The target is a glutaredoxin domain-containing protein, and the binder is a nanobody.

Target sequence: MIKVYTTEGCPWCTKAKTYLKTKGIVFQELNIEKDEKARDEMVRKSNQRGVPVLDIDGSIIIGFNKPAIDEAINL

Starting nanobody, numbered sequentially along the chain: QVQLQESGGGLVQAGGSLRLSCAASGNTSGIYGLGWYRQAPGKEREFVAAIDWDDDPTYADSVKGRFTISRDNAKNTVYLQMNSLKPEDTAVYYCASDSNTYWGQGTQVTVSS

Structure prediction before any mutation:
Amino acid sequence: MIKVYTTEGCPWCTKAKTYLKTKGIVFQELNIEKDEKARDEMVRKSNQRGVPVLDIDGSIIIGFNKPAIDEAINL
Amino acid sequence: QVQLQESGGGLVQAGGSLRLSCAASGNTSGIYGLGWYRQAPGKEREFVAAIDWDDDPTYADSVKGRFTISRDNAKNTVYLQMNSLKPEDTAVYYCASDSNTYWGQGTQVTVSS
């Protein structure tokens, strides 16, 4: 399961989602402004409050770290 | 810990130009891009431009064609070249990391008519 934690109007979040879509990757988007449980989950997994955060099969990636995203989706 | 420091703000006449700089220091290994945001009095903070470490820029529609974002080859400093400035561009400009975790303190840009 791949999750992307976002907020509305987040350009880096849009860039991350677009990148995954370009790679044909299906993911669940969780808006942490609308979903308090998702916010708590993201903070627990990443130990910080900024977005985007990607959870790629348990690998937690903070920000638009393209090399880490590439590593996680190729495994 | 990451520190972001903006510089280059000031007062300029409409039609003029300014160049902002954002220098990142500290443990920058987790940063894969920097962006500029701005906030005018009484308005919400808005995105201006961003560039990632593949040198792929993104611009808000309101600044396309007037602003250019670029970065130093050392990857620690990002520049915002602001041309054809308008009074509407008056704001505090903030630099932020690609995770939106780290923010600078801001630099004032004032465009007089």

Every structure, contact and outcome described here is a model's prediction; none has been measured in an experiment.

### Mutant 1: Tyr32Val/Asp56Glu

The first mutant changes two binder residues of the starting design. Tyr32, in CDR1, rests against target residues Asn65 and Pro67. Asp56, in CDR2, forms a salt bridge with target Lys15, and its backbone also hydrogen-bonds to that lysine. Valine is smaller and has no ring; glutamate keeps the negative charge on a longer side chain.

Status of Tyr32Val/Asp56Glu: predicted affinity diminished greatly versus the running best, so the starting design stays in place. The model settles on no reliable placement for either new residue. A likely factor is the loss of tyrosine's broad aromatic surface, though the two edits cannot be separated.

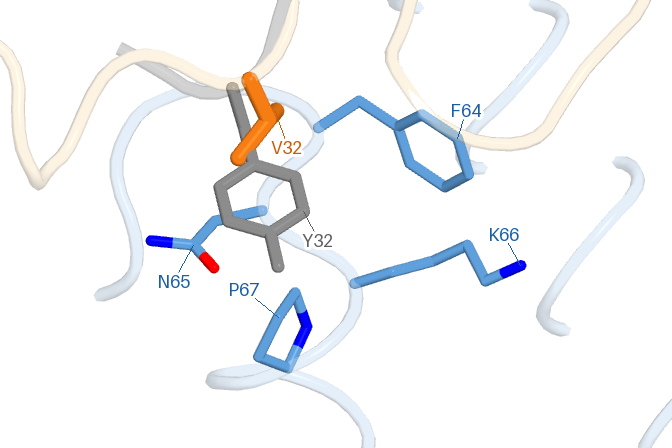
Close-up of Tyr32Val, with the old side chain in gray, the new one in orange and target residues Phe64, Asn65, Lys66 and Pro67 in blue. The close-ups each come from a single predicted structure, whose polar contacts are dashed; the discussion ignores those that don't recur across predictions.

### Mutant 2: Thr58Asp/Thr101Leu

Thr58, in CDR2, only grazes target Lys15. Thr101, in CDR3, hydrogen-bonds to target Gln48. The edits place a negative charge at 58 and a greasy side chain at 101.

The thing to know about Thr58Asp/Thr101Leu is that it is predicted to strengthen the interaction with the target, by a plain margin. Both edits are carried forward. Asp58 now forms a salt bridge with Lys15, while Leu101 trades the hydrogen bond for contact with Gln48 and Gly50. Binder Asp52 also gains a salt bridge with target Lys66. Opposite charges pairing at 58 probably help, but the share owed to each edit is unknown.

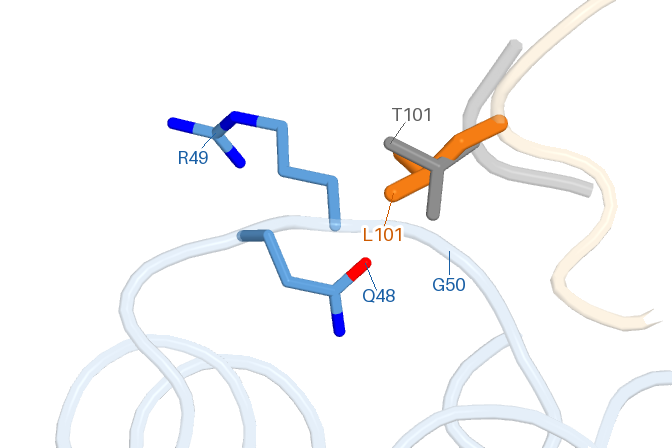
Close-up of Thr101Leu beside target residues Gln48, Arg49 and Gly50.

### Mutant 3: Asp52Trp

This edit stands alone. Asp52, in CDR2, lies against target Trp12, Lys15 and Phe64 and forms salt bridges with Lys15 and Lys66. Tryptophan replaces a small, charged side chain with a large, neutral one.

Affinity after Asp52Trp is predicted to stand far below that of the running best, which is kept. The model gives no dependable position for Trp52. The probable reason is charge: tryptophan cannot form a salt bridge with either lysine.

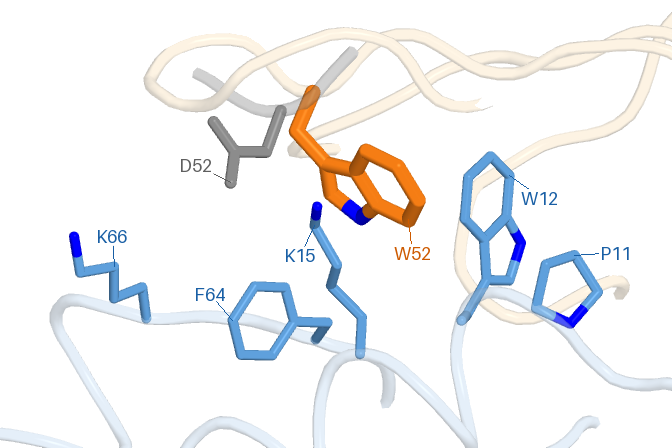
Close-up of Asp52Trp among target residues Pro11, Trp12, Lys15, Phe64 and Lys66.

### Mutant 4: Ile51Ser/Asp58Met/Asp98Ser/Leu101Ile

Ile51, in CDR2, makes slight contact with target Trp12, and Asp58 holds its salt bridge with Lys15. In CDR3, Asp98 sits against Trp12 and its side chain hydrogen-bonds to the backbone of target Phe64; Leu101 covers Gln48 and Gly50.

The predicted verdict on Ile51Ser/Asp58Met/Asp98Ser/Leu101Ile is much reduced binding, and none of the four is kept. Met58 lies against Pro11, Trp12 and Lys15, Ser98 still bonds to the backbone of Phe64, and Ile101 keeps Gln48 but not Gly50. Elsewhere, Ser99 loses its backbone pairing with target Val51, and Asp52 its salt bridge with Lys66. Lost charge pairing may contribute, but the edits cannot be ranked.

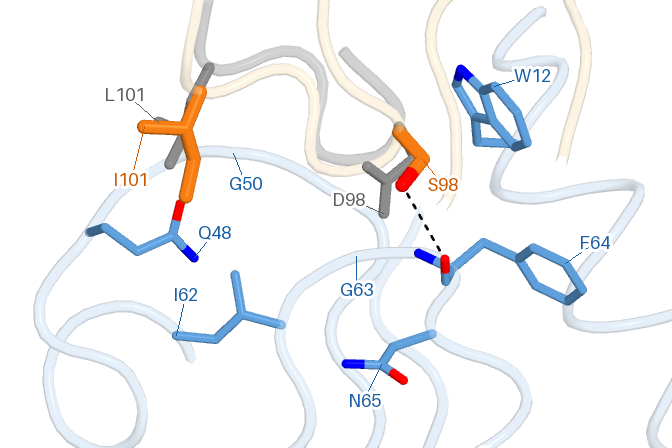
Close-up of Asp98Ser and Leu101Ile near target residues Trp12, Gln48, Gly50, Ile62, Gly63, Phe64 and Asn65.

### Mutant 5: Ala50Leu

Another single edit. Ala50, in CDR2, touches target Trp12 with its small methyl group. Leucine is also nonpolar but considerably larger.

Benchmarked against the running best, the Ala50Leu variant is predicted to rank plainly higher for binding, and Leu50 is carried forward. It reaches Pro11 and Lys15 as well as Trp12. The added nonpolar surface is the likely source of the gain.

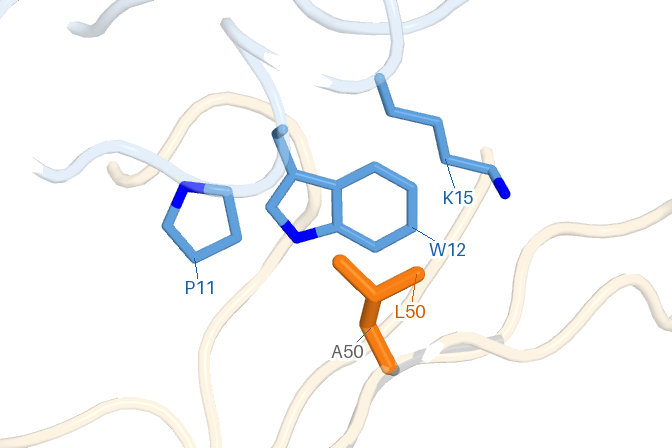
Close-up of Ala50Leu against target residues Pro11, Trp12 and Lys15.

### Mutant 6: Tyr32Gln/Asp56Glu/Asp98Leu/Ser99Gly

Tyr32 rests against target Asn65 and Pro67 and hydrogen-bonds to Asn65. Asp56 forms a salt bridge with Lys15. Asp98 contacts Trp12 and hydrogen-bonds to the backbone of Phe64, and Ser99 pairs backbone to backbone with Val51.

Status of Tyr32Gln/Asp56Glu/Asp98Leu/Ser99Gly: predicted affinity diminished greatly versus the running best, which remains unchanged. No trustworthy placement emerges for any of the four. Leucine's side chain cannot hydrogen-bond as Asp98 does, which may be part of the cause; with four edits together, the blame stays shared.

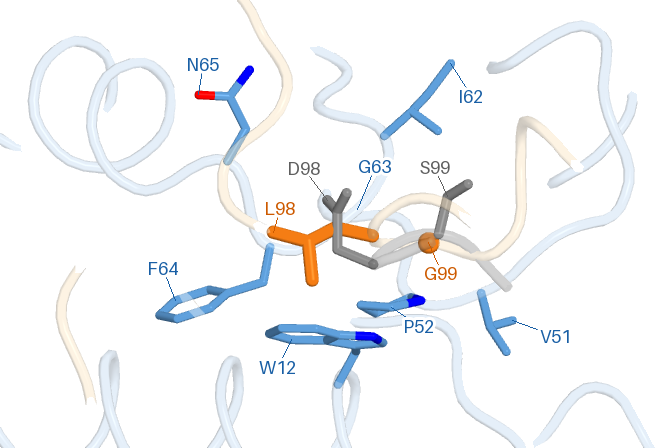
Close-up of Asp98Leu and Ser99Gly near target residues Trp12, Val51, Pro52, Ile62, Gly63, Phe64 and Asn65.

### Mutant 7: Asp98Gly/Leu101Arg

Asp98 again contacts Trp12 and hydrogen-bonds to the backbone of Phe64. Leu101 has only light contact with Gln48 and Gly50. Glycine removes a side chain; arginine adds a long, positively charged one.

The thing to know about Asp98Gly/Leu101Arg is that it is predicted to weaken the interaction with the target severely, so neither edit is kept. Gly98 merely brushes its neighbors, while Arg101 lies against Gln48. Tyr32 gains contact with Phe64 and Lys66, but the salt bridge from Asp58 to Lys15 disappears, as does the hydrogen bond from Asn100 to the backbone of Val51. Glycine has no side chain to replace aspartate's hydrogen bond, a plausible part of the loss.

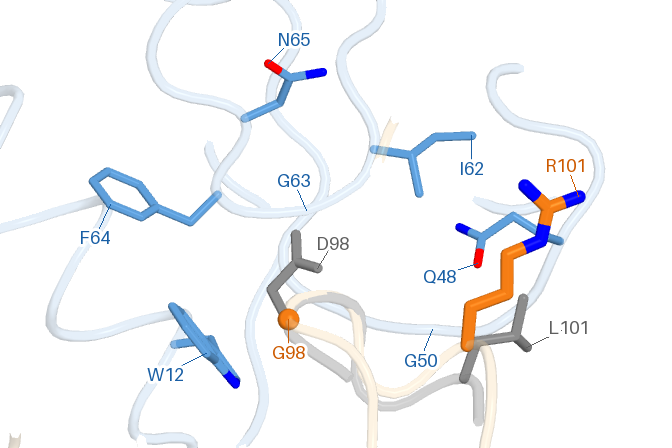
Close-up of Asp98Gly and Leu101Arg near target residues Trp12, Gln48, Gly50, Ile62, Gly63, Phe64 and Asn65.

### Mutant 8: Leu34Gly/Asp52Ala

Leu34, in CDR1, lightly touches target Trp12. Asp52 lies against Trp12, Lys15 and Phe64 and forms a salt bridge with Lys15. Both replacements are smaller, and alanine is uncharged.

Affinity after Leu34Gly/Asp52Ala is predicted to stand far below that of the running best, which is retained. Neither new residue is placed with confidence. Alanine cannot pair with Lys15, a likely contributor, although the effect of Leu34Gly is not isolated.

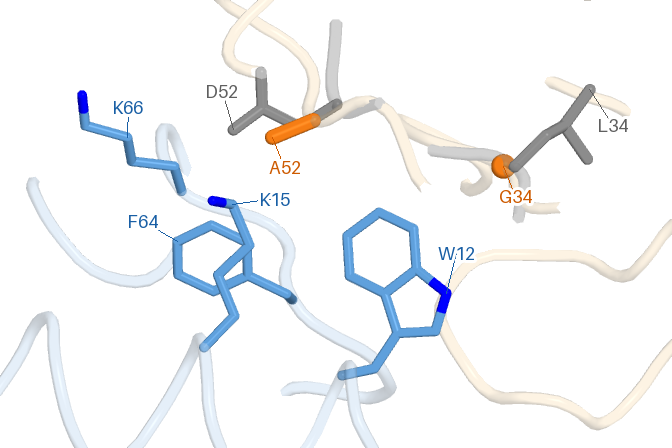
Close-up of Asp52Ala and Leu34Gly near target residues Trp12, Lys15, Phe64 and Lys66.

### Mutant 9: Thr28Ile/Gly30Ser/Leu50Ala/Leu101Thr

Thr28 and Gly30, in CDR1, have no lasting contact with the target. Leu50 covers Pro11, Trp12 and Lys15, and Leu101 lightly touches Gln48 and Gly50. Two of the edits restore the starting residues at 50 and 101.

The predicted verdict on Thr28Ile/Gly30Ser/Leu50Ala/Leu101Thr is plainly reduced binding, and the running best keeps its own residues. Ala50 touches only Trp12, Thr101 regains a hydrogen bond to Gln48, and the CDR1 replacements remain without steady contact. The smaller nonpolar surface at 50 is a reasonable explanation, in keeping with the single edit Ala50Leu.

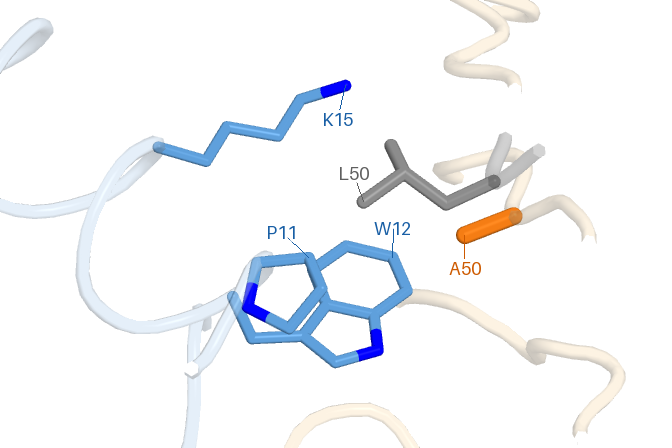
Close-up of Leu50Ala beside target residues Pro11, Trp12 and Lys15.

### Mutant 10: Gly30Asn/Asp58Thr

Gly30 makes no steady contact with the target. Asp58 forms a salt bridge with Lys15, which uncharged threonine cannot do.

Benchmarked against the running best, the Gly30Asn/Asp58Thr variant is predicted to rank about equally for binding. The running best stays, with Gly30 and Asp58. Asn30 finds no steady contact, and Thr58 only skims Lys15. The salt bridge at 58 may therefore matter little in this setting, unless Gly30Asn offsets its loss.

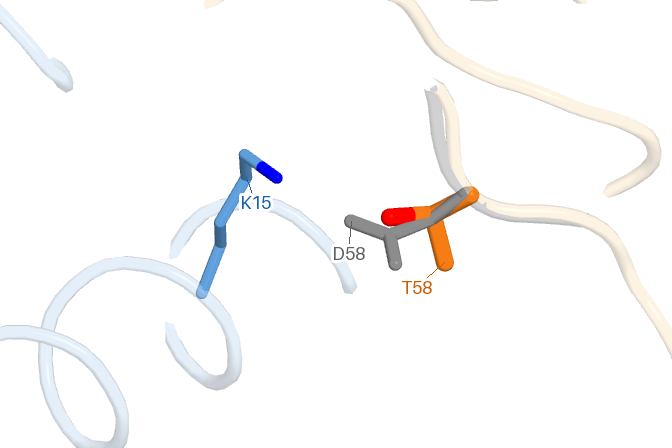
Close-up of Asp58Thr next to target residue Lys15.

### Mutant 11: Asp58Ser/Ser99Gly

Asp58 pairs with Lys15, and Ser99 pairs backbone to backbone with Val51. Both edits shorten or remove a side chain.

Status of Asp58Ser/Ser99Gly: predicted affinity plainly diminished versus the running best, so neither edit is adopted. Ser58 has no steady contact, but Gly99 keeps the backbone pairing. Nearby, Asp98 loses its hydrogen bond to the backbone of Phe64, and Tyr32 shifts its contact from Asn65 to Lys66. Glycine's flexibility may disturb CDR3, but the pair of edits leaves this uncertain.

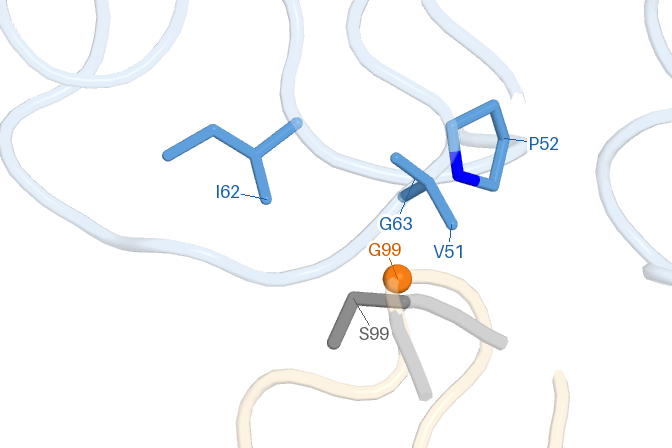
Close-up of Ser99Gly near target residues Val51, Pro52, Ile62 and Gly63.

### Mutant 12: Ser97Lys/Asp98Glu

Ser97, in CDR3, grazes Trp12. Asp98 lies against Trp12 and hydrogen-bonds to the backbone of Phe64. Lysine brings length and positive charge; glutamate preserves the acid but lengthens it.

The thing to know about Ser97Lys/Asp98Glu is that it is predicted to weaken the interaction with the target by a large margin, and the running best stands. Glu98 touches Trp12, Gly63 and Phe64 but lacks the hydrogen bond, and Lys97 still only grazes Trp12. Ser99 and Asn100 both lose their hydrogen bonds with Val51. The extra length at 98 may be poorly tolerated, though Ser97Lys could share the blame.

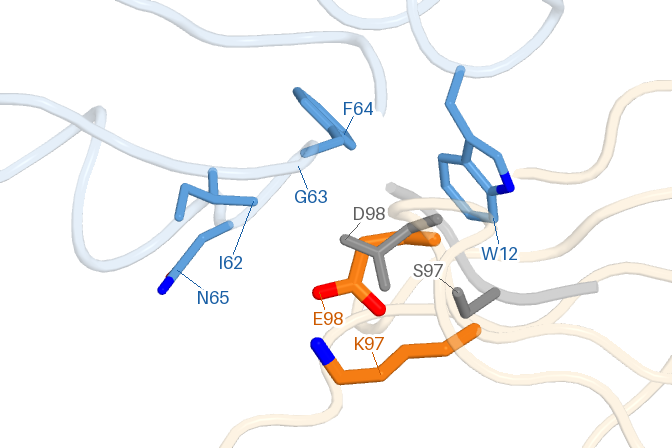
Close-up of Asp98Glu and Ser97Lys near target residues Trp12, Ile62, Gly63, Phe64 and Asn65.

### Mutant 13: Leu50Phe

Leu50 contacts Pro11, Trp12 and Lys15. This single edit keeps the position nonpolar but swaps a branched side chain for a larger aromatic ring.

Affinity after Leu50Phe is predicted to stand far below that of the running best, and Leu50 is retained. Phe50 touches the same three target residues, so the contacts do not explain the drop. Its larger size may fit less well.

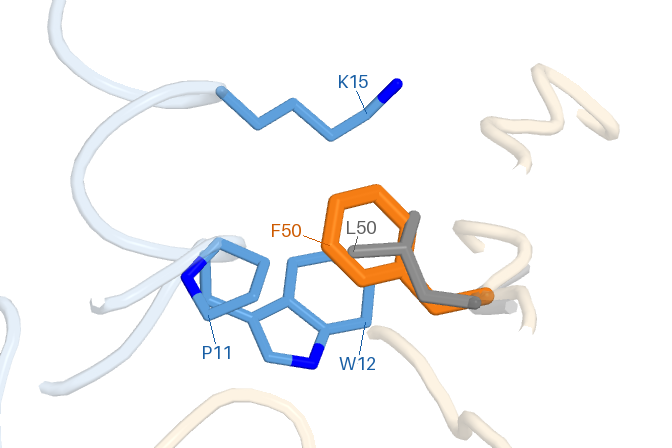
Close-up of Leu50Phe beside target residues Pro11, Trp12 and Lys15.

### Mutant 14: Trp53Asp/Asp55Gly/Pro57Thr/Leu101Ile

Trp53, Asp55 and Pro57, all in CDR2, have no steady contact with the target. Leu101 lightly touches Gln48 and Gly50, and isoleucine is a nonpolar residue of the same size.

The predicted verdict on Trp53Asp/Asp55Gly/Pro57Thr/Leu101Ile is plainly improved binding, and all four edits are carried forward. Ile101 rests more firmly against Gln48, and Tyr32 gains contact with Phe64, while Asp52 loses its contact there. The three CDR2 replacements still touch nothing steadily. The contacts do not show which edit matters.

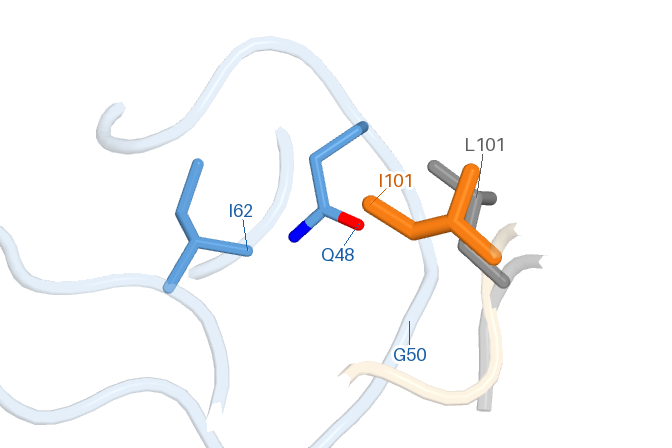
Close-up of Leu101Ile near target residues Gln48, Gly50 and Ile62.

### Mutant 15: Tyr32Gln/Ser99Ala

Tyr32 now lies against Phe64, Asn65 and Pro67 and hydrogen-bonds to Asn65. Ser99 maintains its backbone pairing with Val51. Glutamine is polar but lacks a ring; alanine lacks serine's hydroxyl.

Benchmarked against the running best, the Tyr32Gln/Ser99Ala variant is predicted to rank far lower for binding, and neither edit is kept. Gln32 retains contact with Asn65 and Pro67 but loses Phe64 and the hydrogen bond. Ala99 has only faint contacts and no backbone pairing, and Asn100 loses its bond to Val51. Losing the aromatic ring beside Phe64 probably hurts, though the change at 99 is a second suspect.

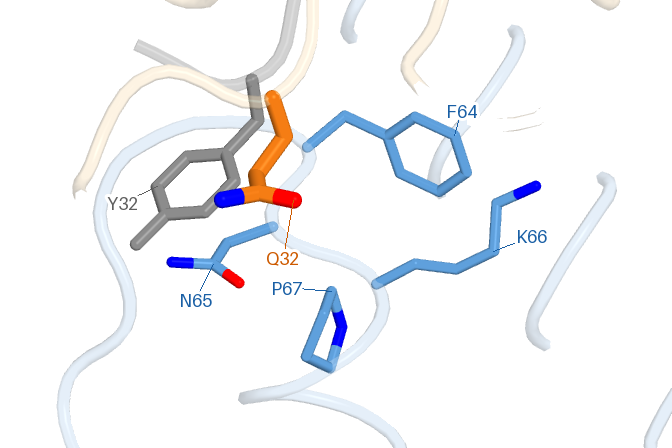
Close-up of Tyr32Gln near target residues Phe64, Asn65, Lys66 and Pro67.

### Mutant 16: Tyr32His/Ile51Leu/Asp52Ser/Asn100Tyr

Tyr32 contacts Phe64, Asn65 and Pro67 and hydrogen-bonds to Asn65. Ile51 grazes Trp12. Asp52 touches Trp12 and Lys15 and forms a salt bridge with Lys15. Asn100, in CDR3, hydrogen-bonds to the backbone of Val51.

Status of Tyr32His/Ile51Leu/Asp52Ser/Asn100Tyr: predicted affinity plainly diminished versus the running best, which is left unchanged. His32 keeps Phe64 and Asn65 but not Pro67, and Leu51 still grazes Trp12. Ser52 touches Trp12 and Phe64 without a salt bridge. Tyr100 gains contacts with Cys10, Trp12 and Val51 and bonds to the backbone of Trp12. The missing charge at 52 is a likely cost that these gains do not cover.

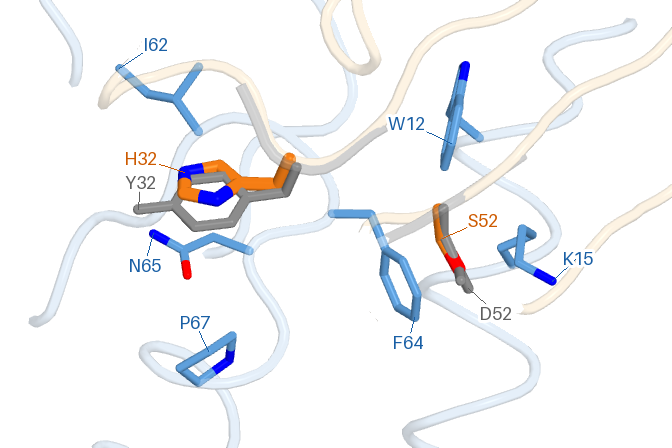
Close-up of Tyr32His and Asp52Ser near target residues Trp12, Lys15, Ile62, Phe64, Asn65 and Pro67.

### The best design

The overall best is the Trp53Asp/Asp55Gly/Pro57Thr/Leu101Ile mutant, which also carries Ala50Leu and Thr58Asp. It is predicted to bind far better than the starting design.

Final sequence: QVQLQESGGGLVQAGGSLRLSCAASGNTSGIYGLGWYRQAPGKEREFVALIDDDGDTDYADSVKGRFTISRDNAKNTVYLQMNSLKPEDTAVYYCASDSNIYWGQGTQVTVSS

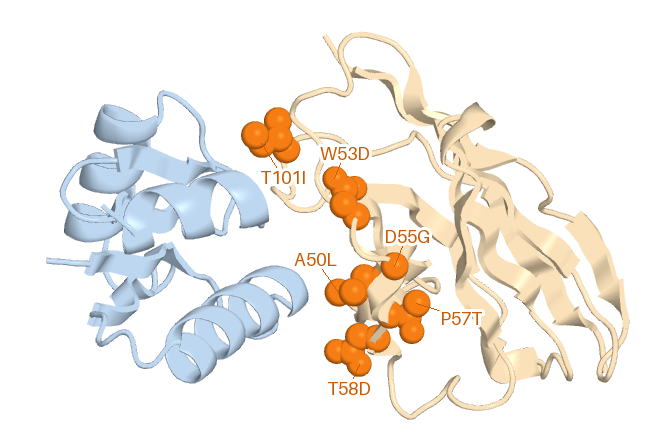
The whole final complex, with the target in pale blue, the nanobody in pale orange and the side chains that differ from the start shown as orange spheres.

### What this target wants from a binder

The predictions favor a medium-sized nonpolar side chain at binder position 50, facing target Pro11, Trp12 and Lys15. This is the clearest lesson: leucine beats alanine, and phenylalanine falls far behind leucine, each as a single edit.

Position 52 favors aspartate, whose charge suits Lys15. Tryptophan fails there alone, and alanine and serine appear only in weaker mutants. At 58, aspartate arrives with a gain, yet threonine is about as good alongside Gly30Asn, so that charge looks helpful at most.

Tyrosine at 32 seems well suited to Phe64, Asn65 and Pro67; valine, glutamine and histidine all accompany losses, but never alone. Aspartate at 98 is similarly favored beside Trp12 and Phe64, since serine, leucine, glycine and glutamate all occur in much weaker mutants. Serine at 99 and asparagine at 100, which bond with Val51, are also best left alone, with the same caution about combined edits.

At 101, near Gln48, leucine and isoleucine both occur in improved designs, though isoleucine also appears in a much weaker one. Arginine there accompanies a large loss. Overall, the predictions favor keeping acids near the lysines, filling the space at 50 without overfilling it, and avoiding changes to the CDR3 residues that bond to the target's backbone.